# Antibody Fv variants against ribosomal protein L7/L12

The starting design is an antibody Fv modelled against a largely helical surface of ribosomal protein L7/L12 from Streptomycetaceae. All structures and binding effects here are computed estimates, and confirming them would take experiments.

Target sequence: MADEYFLLVCDDVPHDVMLTDPGLRVMDVVQVVRRLTGLSLWHSEVLVTRVPAMIITGVPEEDAAAAVSALRDAGAQAETREQPEPDFPKH

Starting design: VH: QVQLVQSGAEVKKPGASVKVSCKAFGYTSTDPEIHWVRQAPGQGLEWVGWIYLNGPWKRYAQKFQGRVTMTRDTSISTAYMELSRLRSDDTAVYYCARDLFSSDSDVDSWGQGTMVTVSS VL: DIQMTQSPSSVSASVGDRVTIACQASQYIYIYLNWYQQRPGKAPQLLIYYASNLHSGVPSRFSGSGSGTDFTLTINSLQPEDFATYYCQQDDVEPDTFGGGTKLEIK

The two are predicted to dock like this:
Amino acid sequence: MADEYFLLVCDDVPHDVMLTDPGLRVMDVVQVVRRLTGLSLWHSEVLVTRVPAMIITGVPEEDAAAAVSALRDAGAQAETREQPEPDFPKH
Amino acid sequence: QVQLVQSGAEVKKPGASVKVSCKAFGYTSTDPEIHWVRQAPGQGLEWVGWIYLNGPWKRYAQKFQGRVTMTRDTSISTAYMELSRLRSDDTAVYYCARDLFSSDSDVDSWGQGTMVTVSS
Amino acid sequence: DIQMTQSPSSVSASVGDRVTIACQASQYIYIYLNWYQQRPGKAPQLLIYYASNLHSGVPSRFSGSGSGTDFTLTINSLQPEDFATYYCQQDDVEPDTFGGGTKLEIK
């Protein structure tokens, strides 16, 4: 659809948040993850022990940056990644 | 030491709204979450929800969904809880608390409480 | 919601006594259980986190134990300042829920 093509090019790209290393303060990181995801603390602990882990998907860039900041402040390594734009024709 | 200071006691009629403030002093750590917990006279503790000060995240207990709004003003290190359509059974002391628990164990702080009385 | 059942609801004891307070969760919460002390007219204060870890500044006469669904707070050699109400709280699954409290009174 031509209209979808135009709108996607003009809009903010959704971002994902990847946890790559929980660091030394694992339970502080688990608490952040449970707040960001709404998972139980138990399930969040499982997620944090299986890095690299996708914590958040499809959020505005500002929110992804805030999440990474929270994870890093808890002692983790984390990154944002742009979601790929949908494949569609240019022109 | 981190200290949380809450706004003063309020007396409200049924159907009104109340907005309680919680200001953090001595805070230097990143991204604290603020929890709100209430205690009816002579009763136990009830969790209302939490708000993250540096991001869009917040969660309300289902019981309060639709009546509670939590906001923040990070420029003055202050969190707010607003409860609408007040009823007599909303009469309680409302506490804000930072980190109801911490794995570091060095940070735990509750405000002094705000008495909200709802009476006709 | 996870129901937290504390027992007893009150206990009378003397300075120097040992007191044990029980808390039971309605479902498995591993070790994600906290204990709070609330003195009359004051906000609650954290005593124990993750079932057994003493919060900073908490005297060693306090100890916590348990996992899964059954948890215990023990106070050895009670002091005058220990007469307060004690609450357990699960922090595994939202909403965070508290036990009904145990009031520790002087005999």

Numbering is sequential along each chain. Antibody residues are labelled heavy or light, and all others belong to the target.

Target R35, on a helix, is surrounded by the antibody. Heavy E33 and light E94 form salt bridges with it, heavy W50 lies against it, heavy H35 hydrogen-bonds to it, and heavy R59 bonds to its backbone. Its neighbor R34 pairs with light D91. To one side, light Y30, light Y32 and light D92 meet the patch formed by L41, W42 and E45. Heavy CDR-H3 reaches D28 and Q31, light Y50 rests on M27, and heavy W57 covers L36 and the surface around A66.

## The light chain at L41 and W42

The first variant combines Y to I at light position 32, in CDR-L1, with D to Q at light position 92, in CDR-L3. Predicted affinity falls sharply. In the parent, the best design so far, light Y32 lies against L41 and W42 and hydrogen-bonds to E45, while light D92 bonds to the backbone of R34, L41 and W42. The variant has no reliable pose. Isoleucine lacks the ring and hydroxyl, and glutamine is longer than aspartate and uncharged, so either change could be responsible.

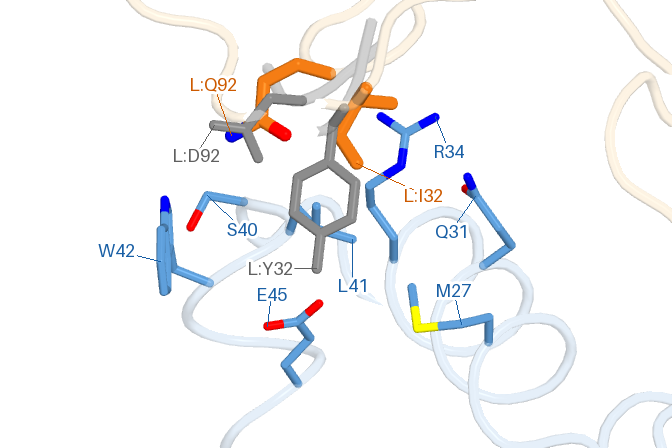
Light Y32I and D92Q near target R34, L41, W42 and E45, with old side chains gray, new ones orange and target residues blue. Throughout, dashed lines are the polar contacts of just the one model drawn; the discussion ignores those that don't recur across predictions.

Y to W at light position 32, made alone, is computed to be unfavorable. Tryptophan keeps an aromatic face to offer L41 and W42, but it is bulkier and lacks the hydroxyl suited to E45. Its placement is uncertain, so a preference for tyrosine's size and hydrogen bonding remains an inference.

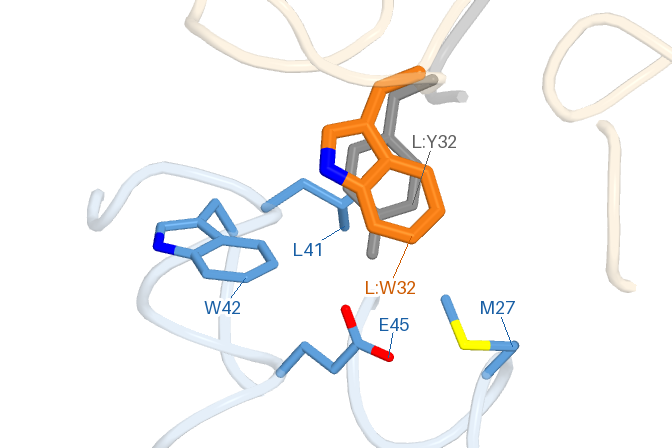
Light Y32W with target M27, L41, W42 and E45.

## CDR-H3 and the light-chain loops

F to L at heavy position 101, in CDR-H3, comes with Y to W at light position 30, in CDR-L1. This variant is expected to be a weaker binder. The parent sets heavy F101 against Q31 and light Y30 against W42. Shrinking one side chain and enlarging the other may disturb both fits, but there is no dependable pose to show it.

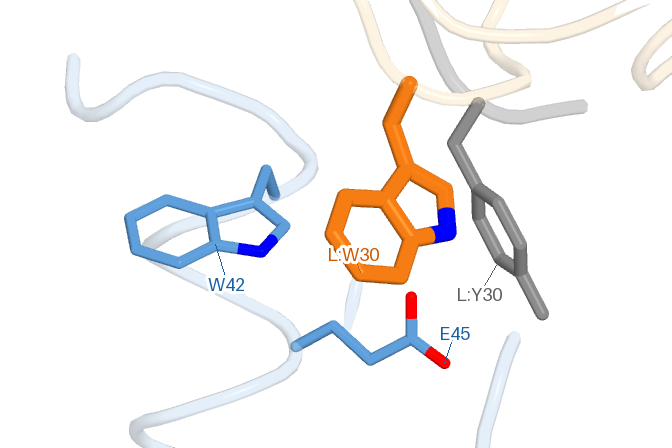
Light Y30W beside target W42 and E45.

Pairing F to L at heavy position 101 with D to Y at heavy position 104, in the same loop, is predicted to be damaging. Heavy D104 has no stable target contact in the parent, so the only contact directly at stake is that of heavy F101 with Q31. The variant cannot be placed with confidence, and the cause stays open.

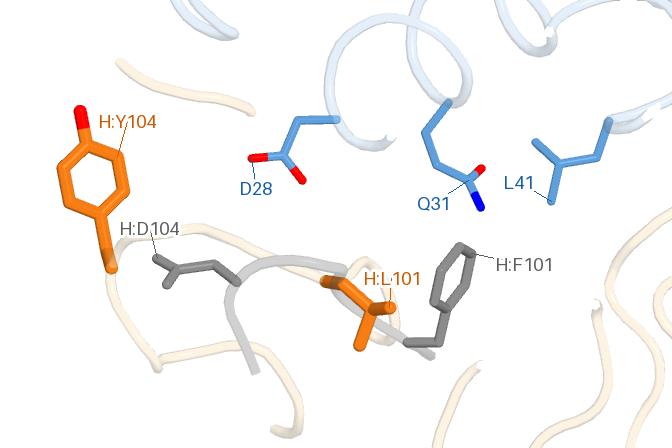
Heavy F101L and D104Y laid onto the parent's pose, with target D28, Q31 and L41.

On its own, F to L at heavy position 101 is predicted to be tolerated, about level with the parent. Where phenylalanine rests on Q31, leucine only grazes D28 and V32. Heavy S103 also loses its hydrogen bond to D28, and heavy W57 its contact with I56. The ring appears dispensable, which suggests that the two preceding losses involve the accompanying changes. The starting design remains the parent.

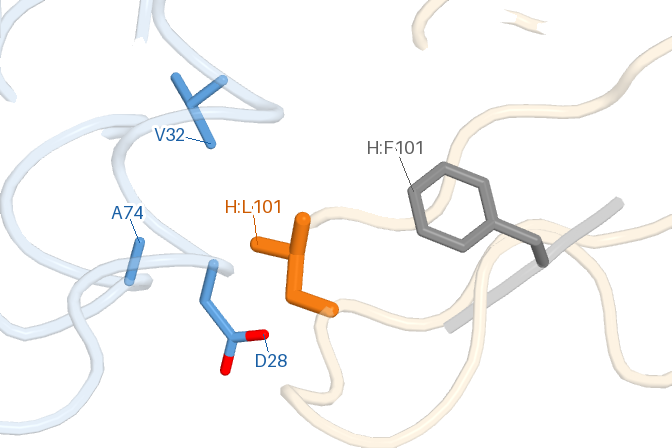
Heavy F101L with target D28, V32 and A74, the parent laid onto the new pose.

The next variant has Y to K at light position 30 and D to L at light position 91, in CDR-L3. Predicted affinity rises. Light K30 trades the tyrosine's contact with W42 for a salt bridge to E45, and light Y28 now lies against W42. Light L91 gives up the salt bridge to R34 but keeps its backbone hydrogen bond there. Elsewhere, heavy R59 gains a bond to the R34 backbone and heavy W57 leaves I56. A new charge pair with W42 still covered is a plausible benefit, though neither change is isolated. Both are carried forward.

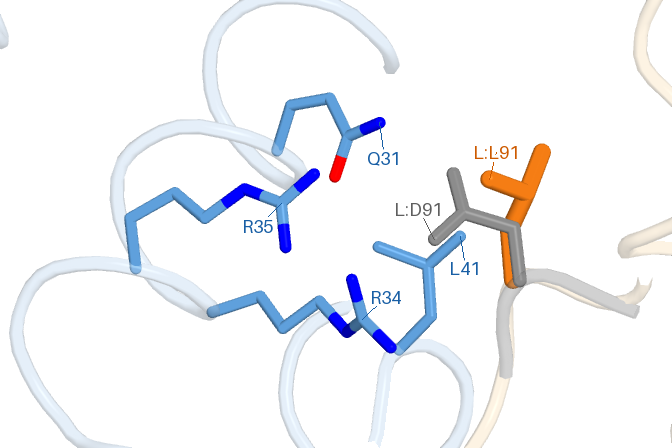
Light D91L among target Q31, R34, R35 and L41.

In this new parent, D to Y at heavy position 104 leaves predicted affinity about the same. The tyrosine reaches R25, whereas the aspartate has no lasting partner. An added contact need not bring a net gain, and the change is not kept.

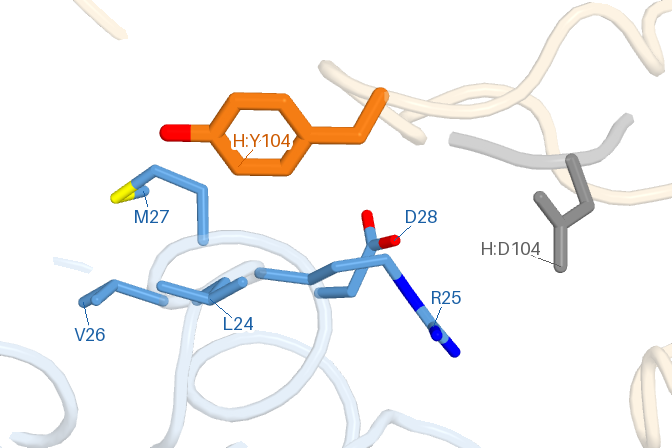
Heavy D104Y near target R25, M27 and D28, the parent laid onto the new pose.

## The heavy chain around R35

Two CDR-H2 changes, W to Q at heavy position 50 and P to I at heavy position 56, are together computed to be strongly unfavorable. In the parent, heavy W50 lies against R35 and heavy P56 against D63. No trustworthy pose emerges for the variant. Glutamine removes a broad ring of the kind that suits arginine, and replacing proline may loosen the loop, but their shares cannot be separated.

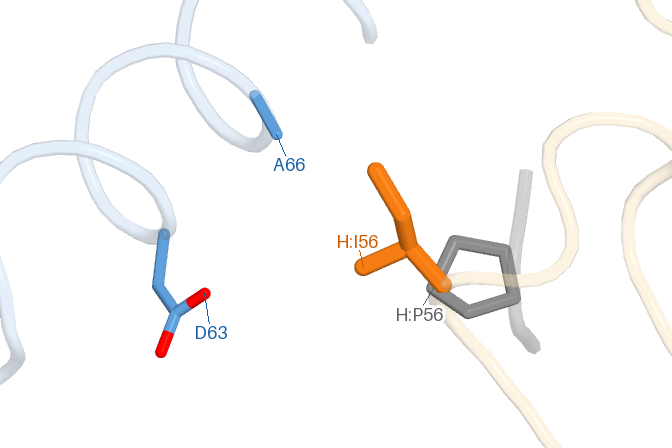
Heavy P56I with target D63 and A66.

With H to D at heavy position 35, in CDR-H1, and W to E at heavy position 50, predicted affinity falls. The histidine's hydrogen bond and the tryptophan's packing, both with R35, disappear, and neither acid makes a steady target contact. Light E94 also loses its salt bridge to R35, and new contacts such as light V93 with S40 do not compensate. Negative charge near an arginine seems a poor substitute for side chains that fit around it.

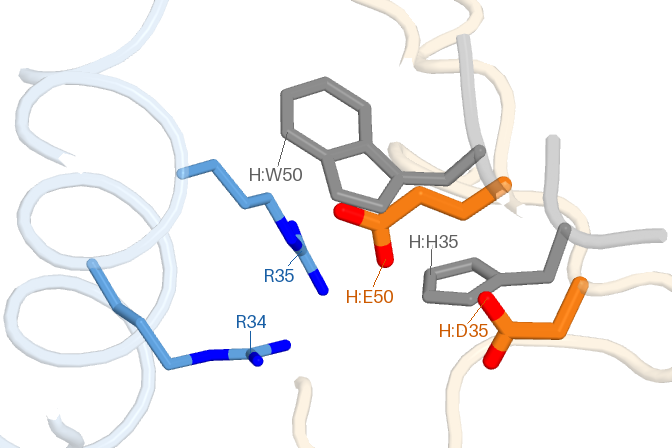
Heavy H35D and W50E with target R34 and R35.

E to R at heavy position 33, in CDR-H1, is predicted to be severely damaging. The parent's glutamate both lies against R35 and forms a salt bridge with it. Although the variant's pose is unresolved, the likely explanation is that a larger, positive side chain replaces attraction with repulsion beside R34 and R35.

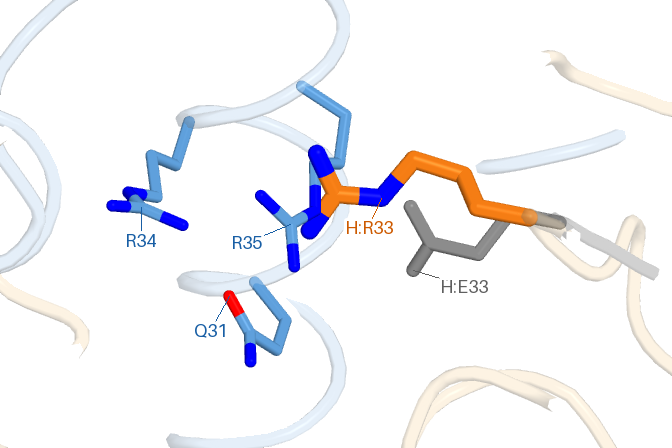
Heavy E33R laid onto the parent's pose, with target Q31, R34 and R35.

## The loops facing M27 through E45

K to Y at light position 30, restoring the starting residue, is combined with Y to K at light position 50, in CDR-L2. The result is expected to bind more weakly than the parent. It removes the lysine that pairs with E45 and the ring that rests on M27. Lysine is probably a poorer neighbor for methionine, but without a credible pose the loss cannot be assigned to either site.

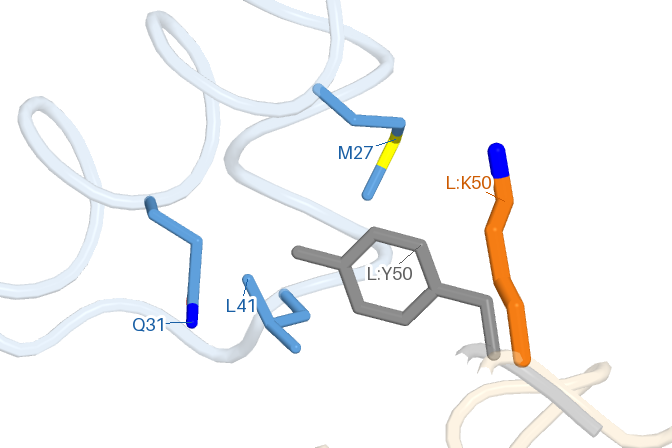
Light Y50K with target M27, Q31 and L41.

D to Y at light position 96, in CDR-L3, is predicted to be advantageous. In the current parent, the aspartate forms salt bridges with R34 and R35. Tyrosine instead hydrogen-bonds to R34, and the pose shifts. Heavy E33 gains a salt bridge to R34 and heavy F101 settles against R34 and L41, while heavy H35 releases R35 and heavy W57 leaves D63 and A67. The benefit may come from this rearrangement, in which heavy E33 serves both arginines. The variant becomes the parent.

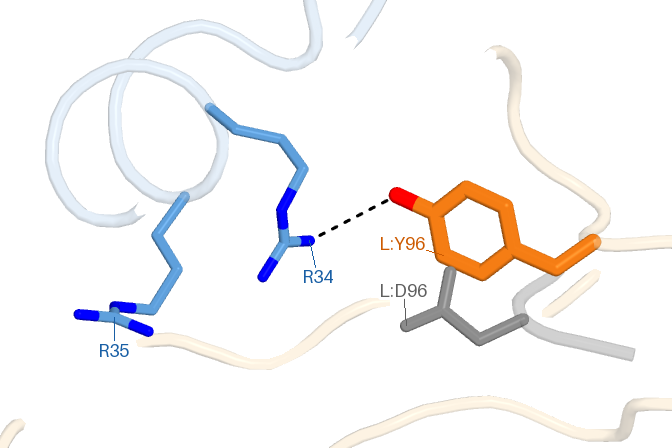
Light D96Y with target R34 and R35.

F to L at heavy position 101 and D to Y at heavy position 104 are now made together in this parent, and the pair is computed to be favorable. Heavy L101 keeps the contact with R34, loses that with L41, and hydrogen-bonds to Q31 through its backbone in place of the earlier packing. Heavy Y104 lies against D28 and hydrogen-bonds to it, where the aspartate has no steady contact. Light E94 and light Y96 lose their bonds to R34, and light K30 its contact with W42.

The same pair lowers predicted affinity in the starting design, so its value depends on the light-chain changes made since, perhaps because the shifted pose presents CDR-H3 differently to D28 and Q31. Both changes are carried forward.

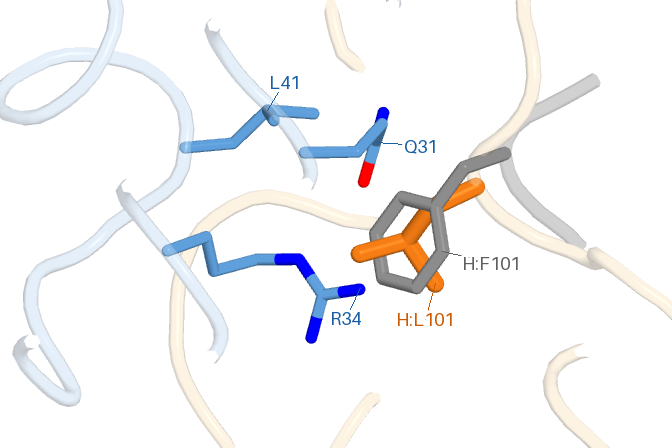
Heavy F101L with target Q31, R34 and L41.

## CDR-H2 and the light chain along R35 to W42

Y to D at heavy position 52, in CDR-H2, together with Y to K at light position 50, is expected to give a much weaker binder. In the parent, heavy Y52 lies against R35, while light Y50 covers M27 and L41 and hydrogen-bonds to Q31. In the variant the pose shifts, heavy D52 finds no stable partner, and light K50 touches W42 instead. The CDR-H3 hydrogen bonds to Q31 and D28 also go, suggesting that one or both tyrosines help set the antibody's orientation.

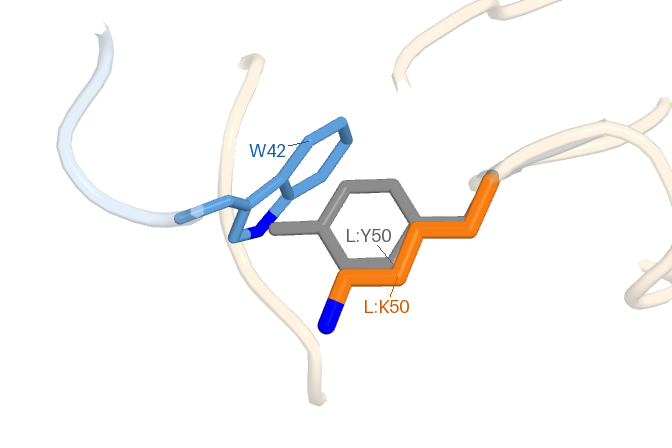
Light Y50K with target W42, the parent laid onto the new pose.

After D to S at light position 92 alone, predicted affinity falls steeply. The backbone-to-backbone hydrogen bond with L41 survives, but the side-chain bonds to the backbone of L41 and W42 are lost. A carboxylate is well suited to backbone amides near the start of a helix, and serine, shorter and neutral, probably cannot fill that role.

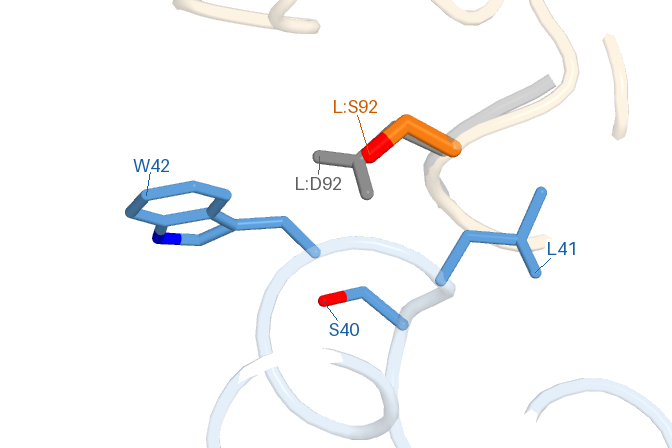
Light D92S with target S40, L41 and W42.

R to E at heavy position 59, in CDR-H2, is predicted to be damaging. Arginine hydrogen-bonds to the R35 backbone, while glutamate makes no persistent contact, presumably because it cannot donate a hydrogen bond to a carbonyl. Light K30 regains W42 and light Y96 regains R34, without making up the difference. The parent stands.

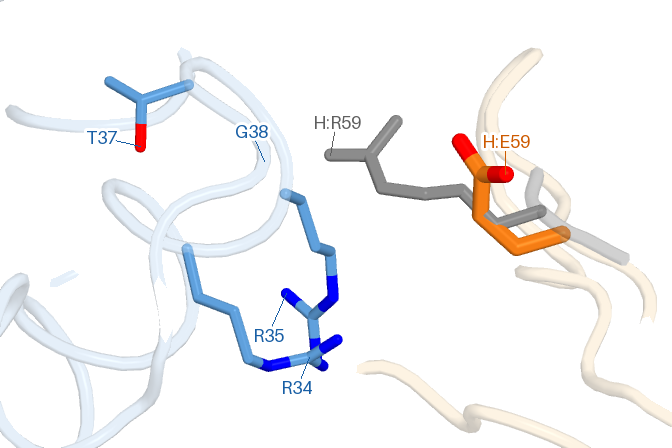
Heavy R59E with target R34, R35, T37 and G38.

## The whole interface

The best design carries heavy F101L and D104Y with light Y30K, D91L and D96Y. It is expected to be a much stronger binder than the starting design, and its interface is modelled with confidence.

Final design: VH: QVQLVQSGAEVKKPGASVKVSCKAFGYTSTDPEIHWVRQAPGQGLEWVGWIYLNGPWKRYAQKFQGRVTMTRDTSISTAYMELSRLRSDDTAVYYCARDLLSSYSDVDSWGQGTMVTVSS VL: DIQMTQSPSSVSASVGDRVTIACQASQYIKIYLNWYQQRPGKAPQLLIYYASNLHSGVPSRFSGSGSGTDFTLTINSLQPEDFATYYCQQLDVEPYTFGGGTKLEIK

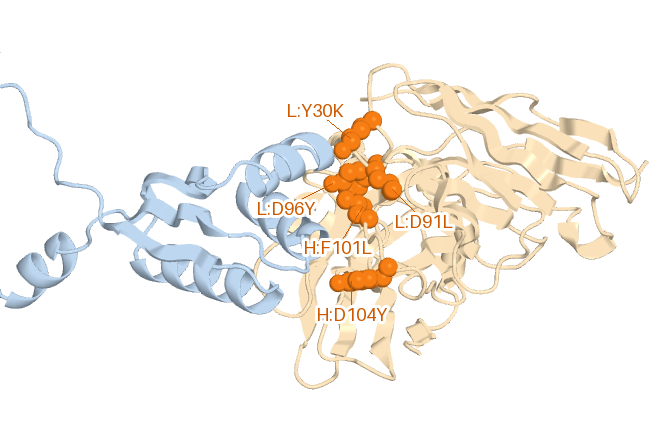
The final complex, with the target pale blue, the antibody pale orange and side chains that differ from the start as orange spheres.

The predictions favor a binder that meets target R34 and R35 with a well-placed acid at heavy position 33, surrounds R35 with aromatic rings at heavy positions 50, 52 and 57, and offers its backbone a donor such as heavy R59. At L41, W42 and E45, they favor light D92 for the backbone, light Y32 for packing and hydrogen bonding, and light K30 for the charge pair, with light Y28 against W42. Light Y50 covers M27 and reaches Q31. Tyrosine is preferred to aspartate at light position 96, and with the light-chain changes in place, heavy L101 and heavy Y104 are favored as a pair along D28, Q31 and R34.

The predictions disfavor reversing the charge at heavy position 33 or 59, shortening light D92 to serine, and enlarging light Y32 to tryptophan. Variants that exchange the rings at heavy position 50, heavy position 52 or light position 50 for polar or charged side chains also fare worse, though each carries a second change. Despite the arginines at its center, this site is predicted to favor precisely placed acids among aromatic side chains over additional negative charge.